The target is a protein-disulfide reductase from Protostomia, possibly a single domain of it.

Target sequence: MASVFAGAKLYKNGGGEVDASVLEGKTVGIYFSAHWCPPCRNFTPLLKDFHAELVDADAEFEIVFVSFDRNEEDLKKYLEEAHGEWYYLGLGDALIQSLSAKYEVSGIPALIIVKPNGDLVTKNGRADVQAKPPAQALKAWTA

Starting binder sequence: MSKEEVKEELKKLMREVGKYLDEGNEEKALETAVELLKFGRDNGFKSPEEMFRFAGFDEEEMERFYNEQALKIMLFMDANEEYLKKKLQ

The two are predicted to dock like this:
């Protein structure tokens, strides 16, 4: 389980509320993003394809989207238009601020990679997704 | 104003808010945020989000602005939402 989400309420894109135990044993990409952010809208489809390839390969990898959108309509529109079948925090969750502070997120899109135990792997996951095939990126993150 | 002129003014005001925040000048940042919001209202935008989606930074500007400024500006405006709403009345 990614310990940074212990006790957190997660939602599955295209589904409902799920327990954070769905992240157990997995490398997690914590994806900070927003619909009002054009570079985010450019990157999210790439991340969707990246994630889908890893899921199809039964890799121990998941994404949790942390939104800086300010209302439910924008969040839902963004999820529908661009996001993969991964997890997200509901608006107003205290973890949005605490995770952004923990990883010193100053700009978006940002992809923070953490180990199953919550240890930081890299804050530069976005660059890895753009530069490497998915299996190669995950191998580097788990090395 | 033409579409391009609106984009350029939005970018200028957004950068100015960010500049004042970097300088720790919250008073000027607030004043400039009011100007930004009034300009957006006068040009038909219903929210800061609409303005950020519209602004039309080129690829290099877009990366730098969203890596360095945009989130901070949005968080600042959110933290001062009641003040800003009052000033727009």
């Amino acid at each position: 389980m990614a310990s940074v989400f212990a006790g957190a309420k997660l939602y599955k894109n295209g589904g409902g509320e799920v327990d954070a135990s769905v992240l157990e044993g997995k490398t997690v990409g914590i994806y900070f993003s927003a619909h009002w952010c054009p570079p985010c809208r450019n990157f999210t489809p790439l991340l969707k394809d990246f994630h889908a390839e890893l899921v199809d390969a039964d890799a121990e990898f998941e994404i949790v989207f942390v939104s800086f959108d300010r209302n439910e309509e924008d969040l839902k529109k963004y999820l529908e238009e661009a996001h993969g079948e991964w997890y997200y925090l509901g608006l107003g969750d205290a973890l949005i601020q605490s995770l952004s502070a923990k990883y010193e997120v100053s700009g978006i899109p940002a992809l923070i990679i953490v180990k199953p135990n919550g240890d930081l792997v890299t804050k530069n996951g976005r660059a890895d997704v753009q530069a490497k095939p998915p299996a190669q990126a995950l191998k580097a993150w788990t090395a | 104003m033409s579409k391009e002129e609106v984009k350029e003014e939005l970018k200028k005001l957004m950068r100015e808010v960010g500049k004042y925040l970097d300088e720790g000048n919250e008073e000027k940042a607030l004043e400039t945020a009011v100007e930004l919001l009034k300009f957006g209202r006068d040009n038909g935008f219903k929210s800061p989000e609409e303005m950020f989606r519209f602004a039309g930074f080129d690829e290099e500007e877009m990366e730098r602005f969203y890596n360095e400024q945009a989130l901070k500006i949005m968080l600042f405006m959110d933290a001062n939402e009641e003040y800003l709403k009052k000033k727009l009345q």

All the structures and binding outcomes here come from computation, and none has been measured.

We begin by making E68Y and L71M in the starting binder, our first template. Taken together, they appear to strongly disfavor predicted binding. The binder's Glu68 has no steady partner, while its Leu71, on helix 4, rests against the target's Trp36, Phe68, Val105 and Ser106. The new design cannot be placed reliably on the target. Losing the fit of that leucine is a plausible cause, but we cannot separate the two changes.

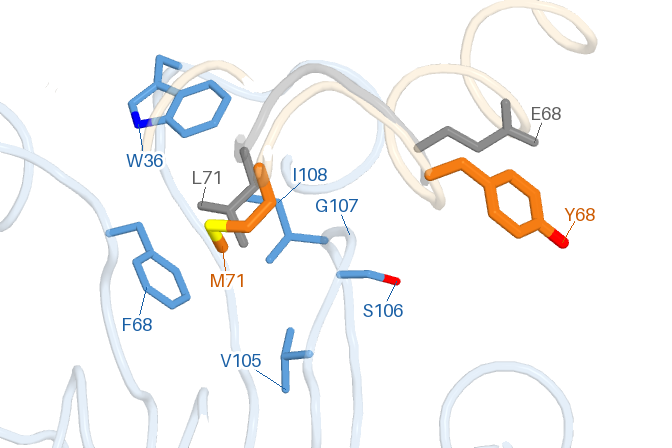
E68Y and L71M near the target's Trp36, Phe68, Val105 and Ser106, with old side chains in gray, new ones in orange and target residues in blue. The close-ups each come from a single predicted structure, whose polar contacts are dashed; the text goes by what most predictions agree on, which may be fewer bonds.

With L71V, the binder is predicted to hold the target far less firmly, and again no dependable complex emerges. This time position 71 is tested alone. Valine is hydrophobic too, but it is shorter and branches close to the backbone, so it probably cannot fill the largely nonpolar patch the way leucine does.

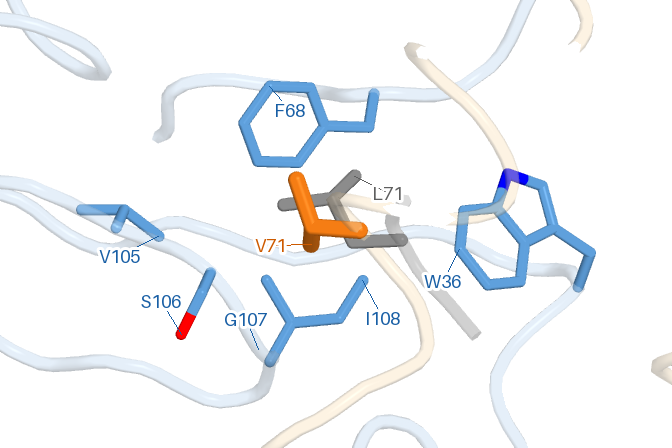
L71V beside the target's Trp36, Phe68, Val105 and Ser106.

The R53E variant is predicted to bind about as well as the template. The binder's Arg53, on helix 3, hydrogen-bonds to the target's His35, lies against His35 and Trp36, and forms a salt bridge with Asp74. Glutamate only grazes the target's His35, Trp36 and Arg41. So even a charge reversal is tolerated, which suggests these contacts contribute less than their appearance implies. With no gain, we keep arginine.

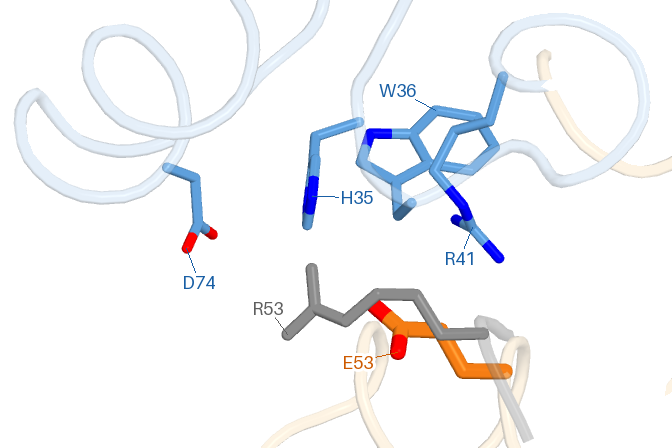
R53E with the target's His35, Trp36, Arg41 and Asp74.

Taken on its own, E49D appears to be binding-neutral in the prediction. The binder's Glu49, also on helix 3, touches the target's Trp36 and Arg70 and makes a salt bridge with that arginine, despite the like charge of the target's Asp74 nearby. Aspartate keeps all this and also comes near the target's Asp69, while the binder's Ala70 settles against Trp36. Either acid seems to serve, and the template stays.

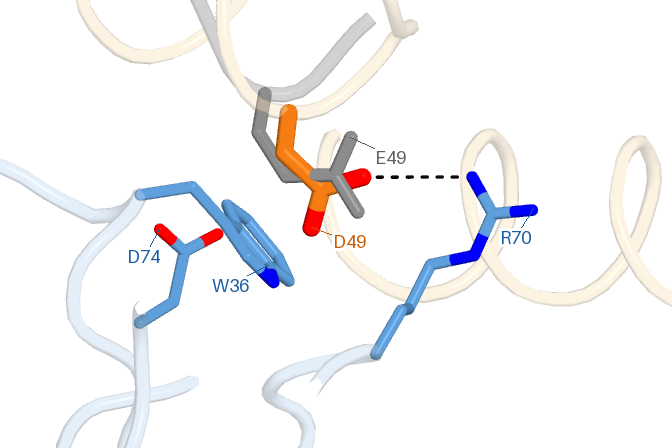
E49D with the target's Trp36, Arg70 and Asp74.

With L71F, the modelled hold on the target is much weaker. Leucine's contacts with the target's Trp36, Phe68, Val105 and Ser106 give way to an uncertain placement of the whole binder. Since both a larger and a smaller hydrophobic residue fare badly, we can infer that this site selects for shape as well as greasiness.

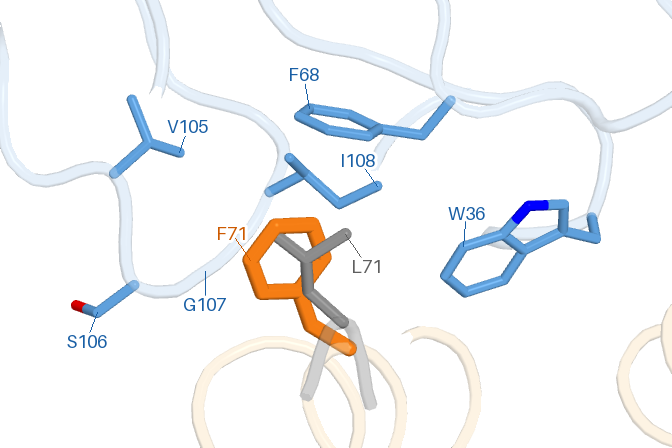
L71F facing the target's Trp36, Phe68, Val105 and Ser106.

The F52W variant is expected to bind far less avidly than the template. The binder's Phe52, on helix 3, leans on the target's Trp36, and with tryptophan in its place there is no trustworthy complex to inspect. The larger double ring may simply not fit between the binder's helix and the target's own tryptophan.

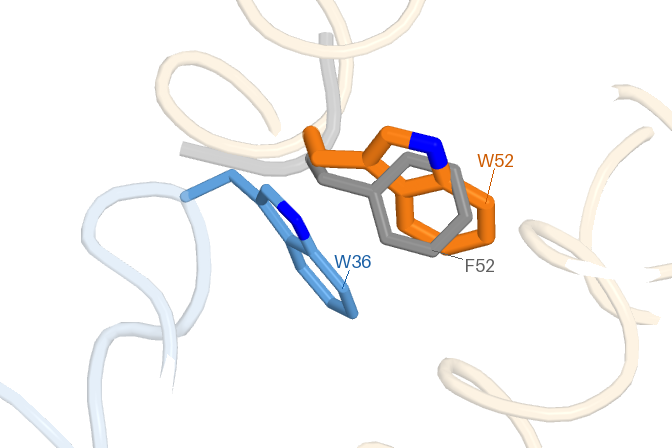
F52W next to the target's Trp36.

By itself, A70V appears to weigh heavily against predicted binding. The binder's Ala70, on helix 4, only brushes the target's Trp36, yet valine leaves the binding arrangement unresolved. A light contact need not mean spare room. Valine's branched side chain could crowd the interface, and it is also less comfortable in a helix than alanine.

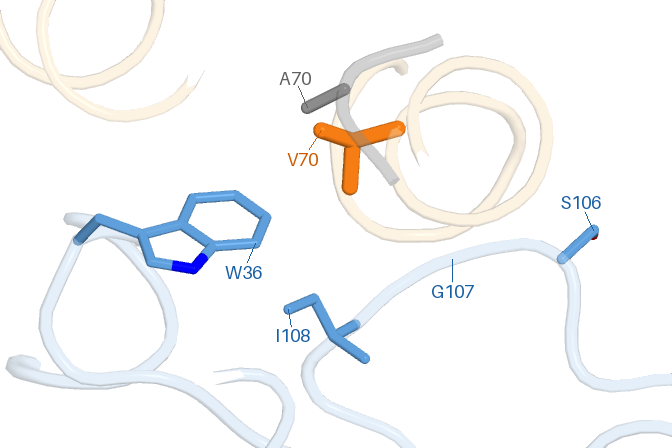
A70V with the target's Trp36, Ser106, Gly107 and Ile108.

With E49N and M74F, the binder is predicted to grip the target much less firmly. Asparagine removes the charge that pairs the binder's Glu49 with the target's Arg70. Phenylalanine puts a rigid ring where the binder's flexible Met74, on helix 4, meets the target's Trp36. Either could be responsible, and the docking is too uncertain to tell us which.

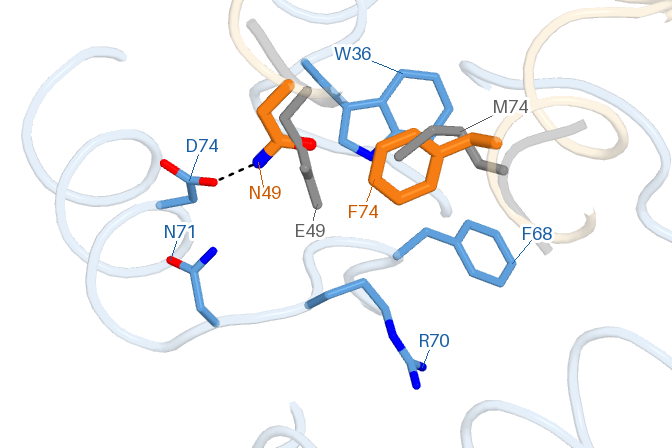
E49N and M74F among the target's Trp36, Phe68, Arg70, Asn71 and Asp74.

The variant carrying K12E and M74I is likely, by computation, to bind less avidly than the template. The binder's Lys12, on helix 1, has no lasting contact with the target, whereas Met74 touches the target's Trp36. The variant finds no convincing position. Suspicion falls on the branched isoleucine, though the charge reversal could also disturb the binder itself.

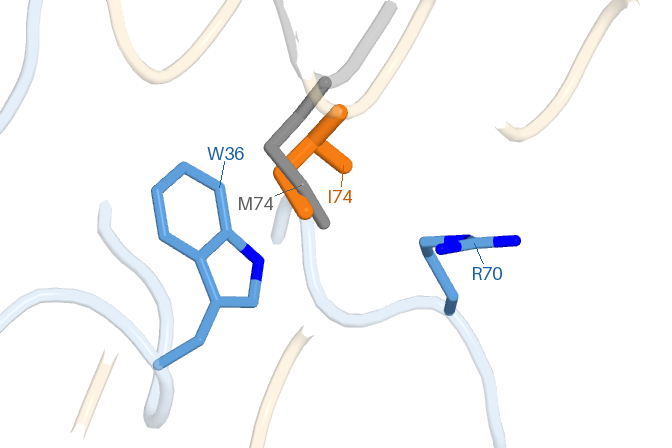
M74I near the target's Trp36 and Arg70.

Considered alone, E63D appears to leave predicted binding about the same. The binder's Glu63, on helix 4, forms a salt bridge with the target's Arg126, and aspartate preserves it. Elsewhere, the binder's Met74 picks up contact with the target's Arg70. As at position 49, the length of the acid seems unimportant, and we keep the template.

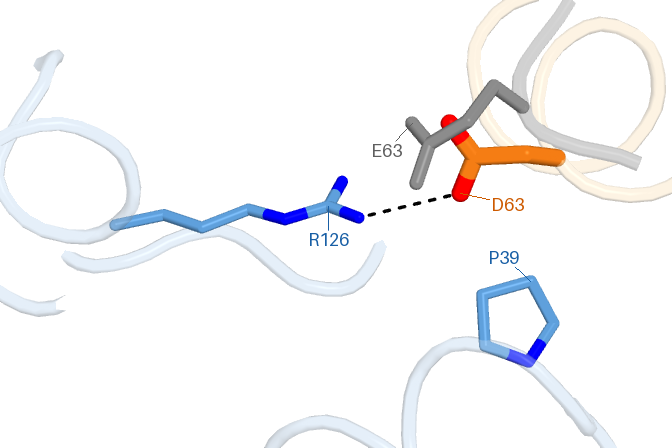
E63D with the target's Pro39 and Arg126.

With M62L and M74P, the computed hold on the target is far weaker. In the template, the binder's Met62 lies over the target's Pro38 and Pro39, and Met74 meets Trp36; the variant yields no reliable complex. Proline lacks the backbone hydrogen that a helix needs, so damage to helix 4 is a reasonable guess. We learn little about leucine at 62.

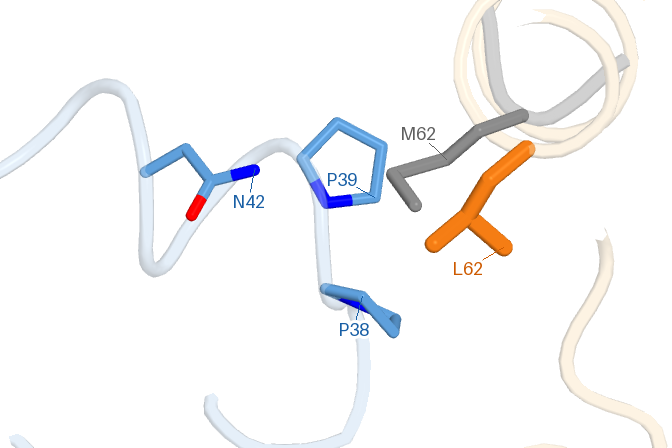
M62L beside the target's Pro38, Pro39 and Asn42.

The design with Y66F and L71T is predicted to bind much less avidly than the template. The binder's Tyr66, on helix 4, nestles against the target's Trp36, Cys37, Pro38 and Pro39, and its backbone hydrogen-bonds to that of Ile108. Phenylalanine removes only a hydroxyl, while threonine puts a short, polar side chain into Leu71's hydrophobic site. No clear binding mode results. Threonine is shaped like valine, which makes it the likelier cause.

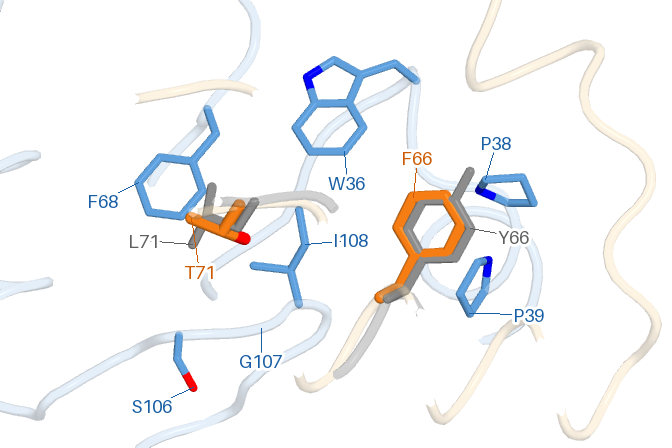
Y66F and L71T with the target's Trp36, Pro38, Pro39, Phe68, Ser106 and Ile108.

Taken as a pair, Y66F and D78T appear to strongly favor predicted binding. The binder's Phe66 keeps tyrosine's contacts, including the backbone hydrogen bond to the target's Ile108, so the hydroxyl seems dispensable. Farther along helix 4, Asp78's salt bridge to the target's Arg70 becomes a hydrogen bond and close contact from threonine. The binder's Met74 now reaches that arginine too. The binder's Glu49 stops pressing against it but keeps its salt bridge, and Arg53 loses its bridge to the target's Asp74.

A less polar ring may suit the target's prolines, or the new arrangement around its Arg70 may fit better; we cannot credit either change alone. The result does support blaming L71T in the previous design. This becomes our template.

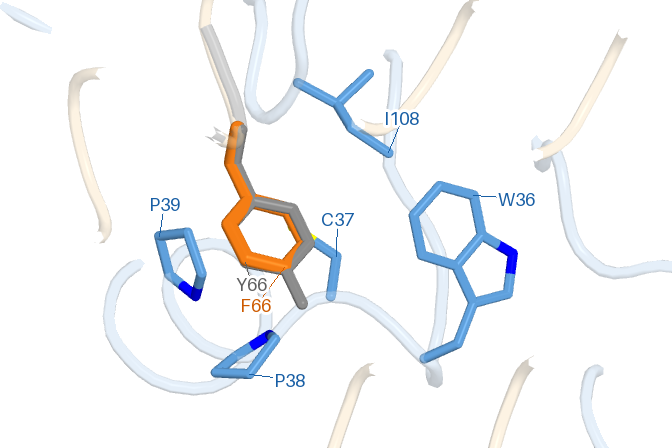
Y66F against the target's Trp36, Cys37, Pro38, Pro39 and Ile108.

With M62W, the binder is predicted to hold the target less firmly than this new template does. Tryptophan, on helix 4, touches the target's Pro38 and Pro39 just as methionine does. Aromatic rings often stack well on proline, but here the extra bulk brings no new partner and may be awkward to accommodate.

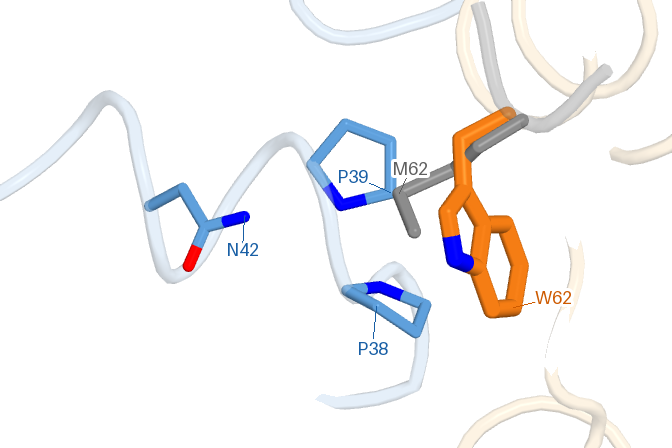
M62W over the target's Pro38, Pro39 and Asn42.

The E49A variant is expected to bind less avidly than the template. Alanine still touches the target's Trp36 and escapes the like charge of Asp74, but it gives up the salt bridge with the target's Arg70. Since aspartate was tolerated in the earlier template, that attraction seems to be worth more than the nearby repulsion costs.

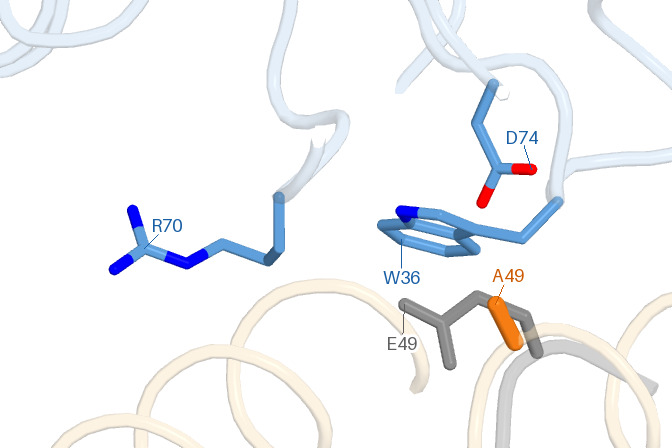
E49A with the target's Trp36, Arg70 and Asp74.

Together, A70S and L75Y appear to sharply disfavor predicted binding. The binder's Ser70 sits more closely against the target's Trp36 than alanine does. Next along the helix, Leu75 only skims the target's Phe68, and tyrosine skims Phe68, Gln97 and Ser100. The binder's Leu71 even adds contacts with the target's Gly107 and Ile108. These contacts do not explain the loss, and they remind us that touching more of the target need not help.

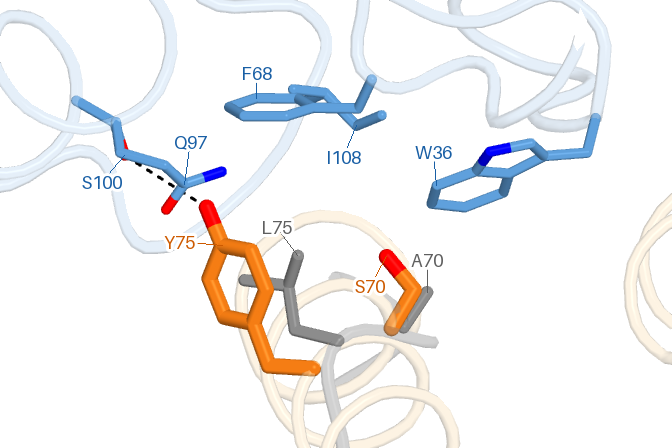
A70S and L75Y with the target's Trp36, Phe68, Gln97, Ser100 and Ile108.

With M62A, the binder is predicted to hold the target more firmly. Alanine lets go of the target's Pro38 but stays against Pro39, and the binder's Arg53 regains its salt bridge with the target's Asp74. Alongside the tryptophan result, this suggests that a small, helix-friendly residue lets the binder seat more comfortably by these prolines. We carry M62A into the template.

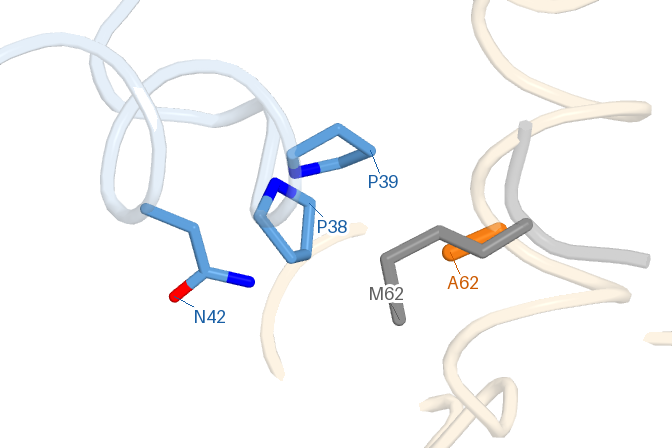
M62A beside the target's Pro38, Pro39 and Asn42.

The F45Y variant is likely, in the model, to bind more avidly than the template. Position 45 lies in a binder loop, and neither ring makes steady contact with the target. Elsewhere, the binder's Arg53 loses its bridge to the target's Asp74, and Leu71 parts from the target's Trp36. The contacts do not account for the gain, which may arise within the binder itself. F45Y joins the template.

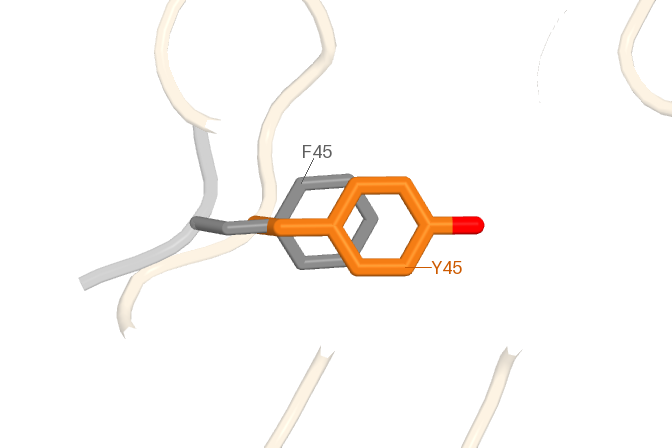
F45Y, with no target residue close enough to be drawn.

In combination, E63F and L71I appear to disfavor predicted binding. The binder's Phe63 lies against the target's Arg126 but cannot make glutamate's salt bridge. Isoleucine at 71 keeps the target's Phe68 and trades Val105 and Ser106 for Gly107 and Ile108, while the binder's Ala70 moves against Trp36. The lost charge pair, the altered fit at 71, or both could be the cost, and neither change is kept.

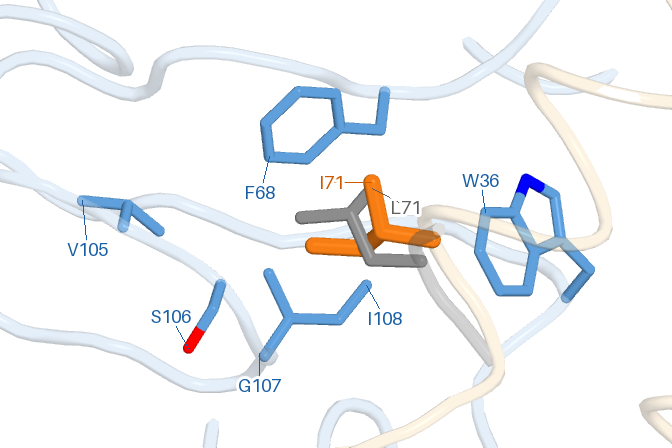
L71I with the target's Trp36, Phe68, Val105, Ser106, Gly107 and Ile108.

The best design overall therefore carries F45Y, M62A, Y66F and D78T. It is predicted to bind far better than the starting binder, and its interface is modelled with confidence.

Final binder sequence: MSKEEVKEELKKLMREVGKYLDEGNEEKALETAVELLKFGRDNGYKSPEEMFRFAGFDEEEAERFFNEQALKIMLFMTANEEYLKKKLQ

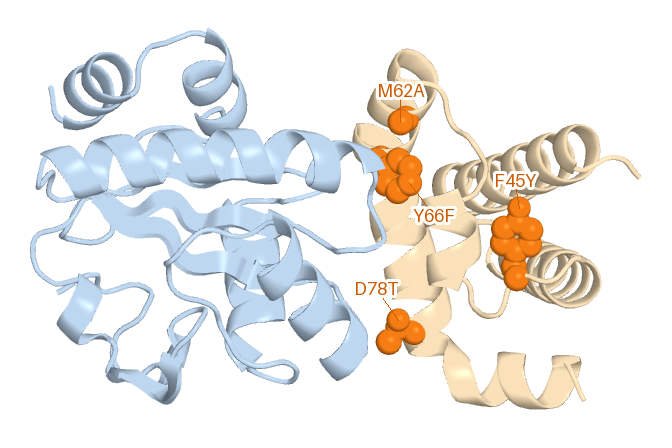
The whole final complex, with the target in pale blue, the binder in pale orange and the side chains that differ from the start as orange spheres.

So what does this target want? The predictions favor a closely fitted, mostly hydrophobic surface around its Trp36, supplied by the binder's Phe52, Phe66 and Met74. Phe66 also covers the target's Cys37, Pro38 and Pro39 and makes the backbone hydrogen bond to Ile108. At binder position 71 they favor leucine, set against the target's Phe68, Val105 and Ser106. Every design replacing it fares worse, with valine and phenylalanine giving the direct evidence. Alanine is favored at binder positions 62 and 70.

Around that core, the predictions favor partners for the target's arginines. Its Arg70 takes an acid at binder position 49 and a hydrogen bond from Thr78, although threonine's benefit is seen only together with Phe66. Its Arg126 pairs with either acid at binder position 63. The binder's Arg53 reaches the target's His35 but seems replaceable, and tyrosine is preferred at binder position 45 without touching the target.

What the predictions discourage is extra bulk at binder positions 52, 62 and 70, a different shape at 71, and loss of the charge at 49. More tentatively, since the evidence comes from paired changes, they argue against replacing Met74, especially with proline, or removing the acid at 63.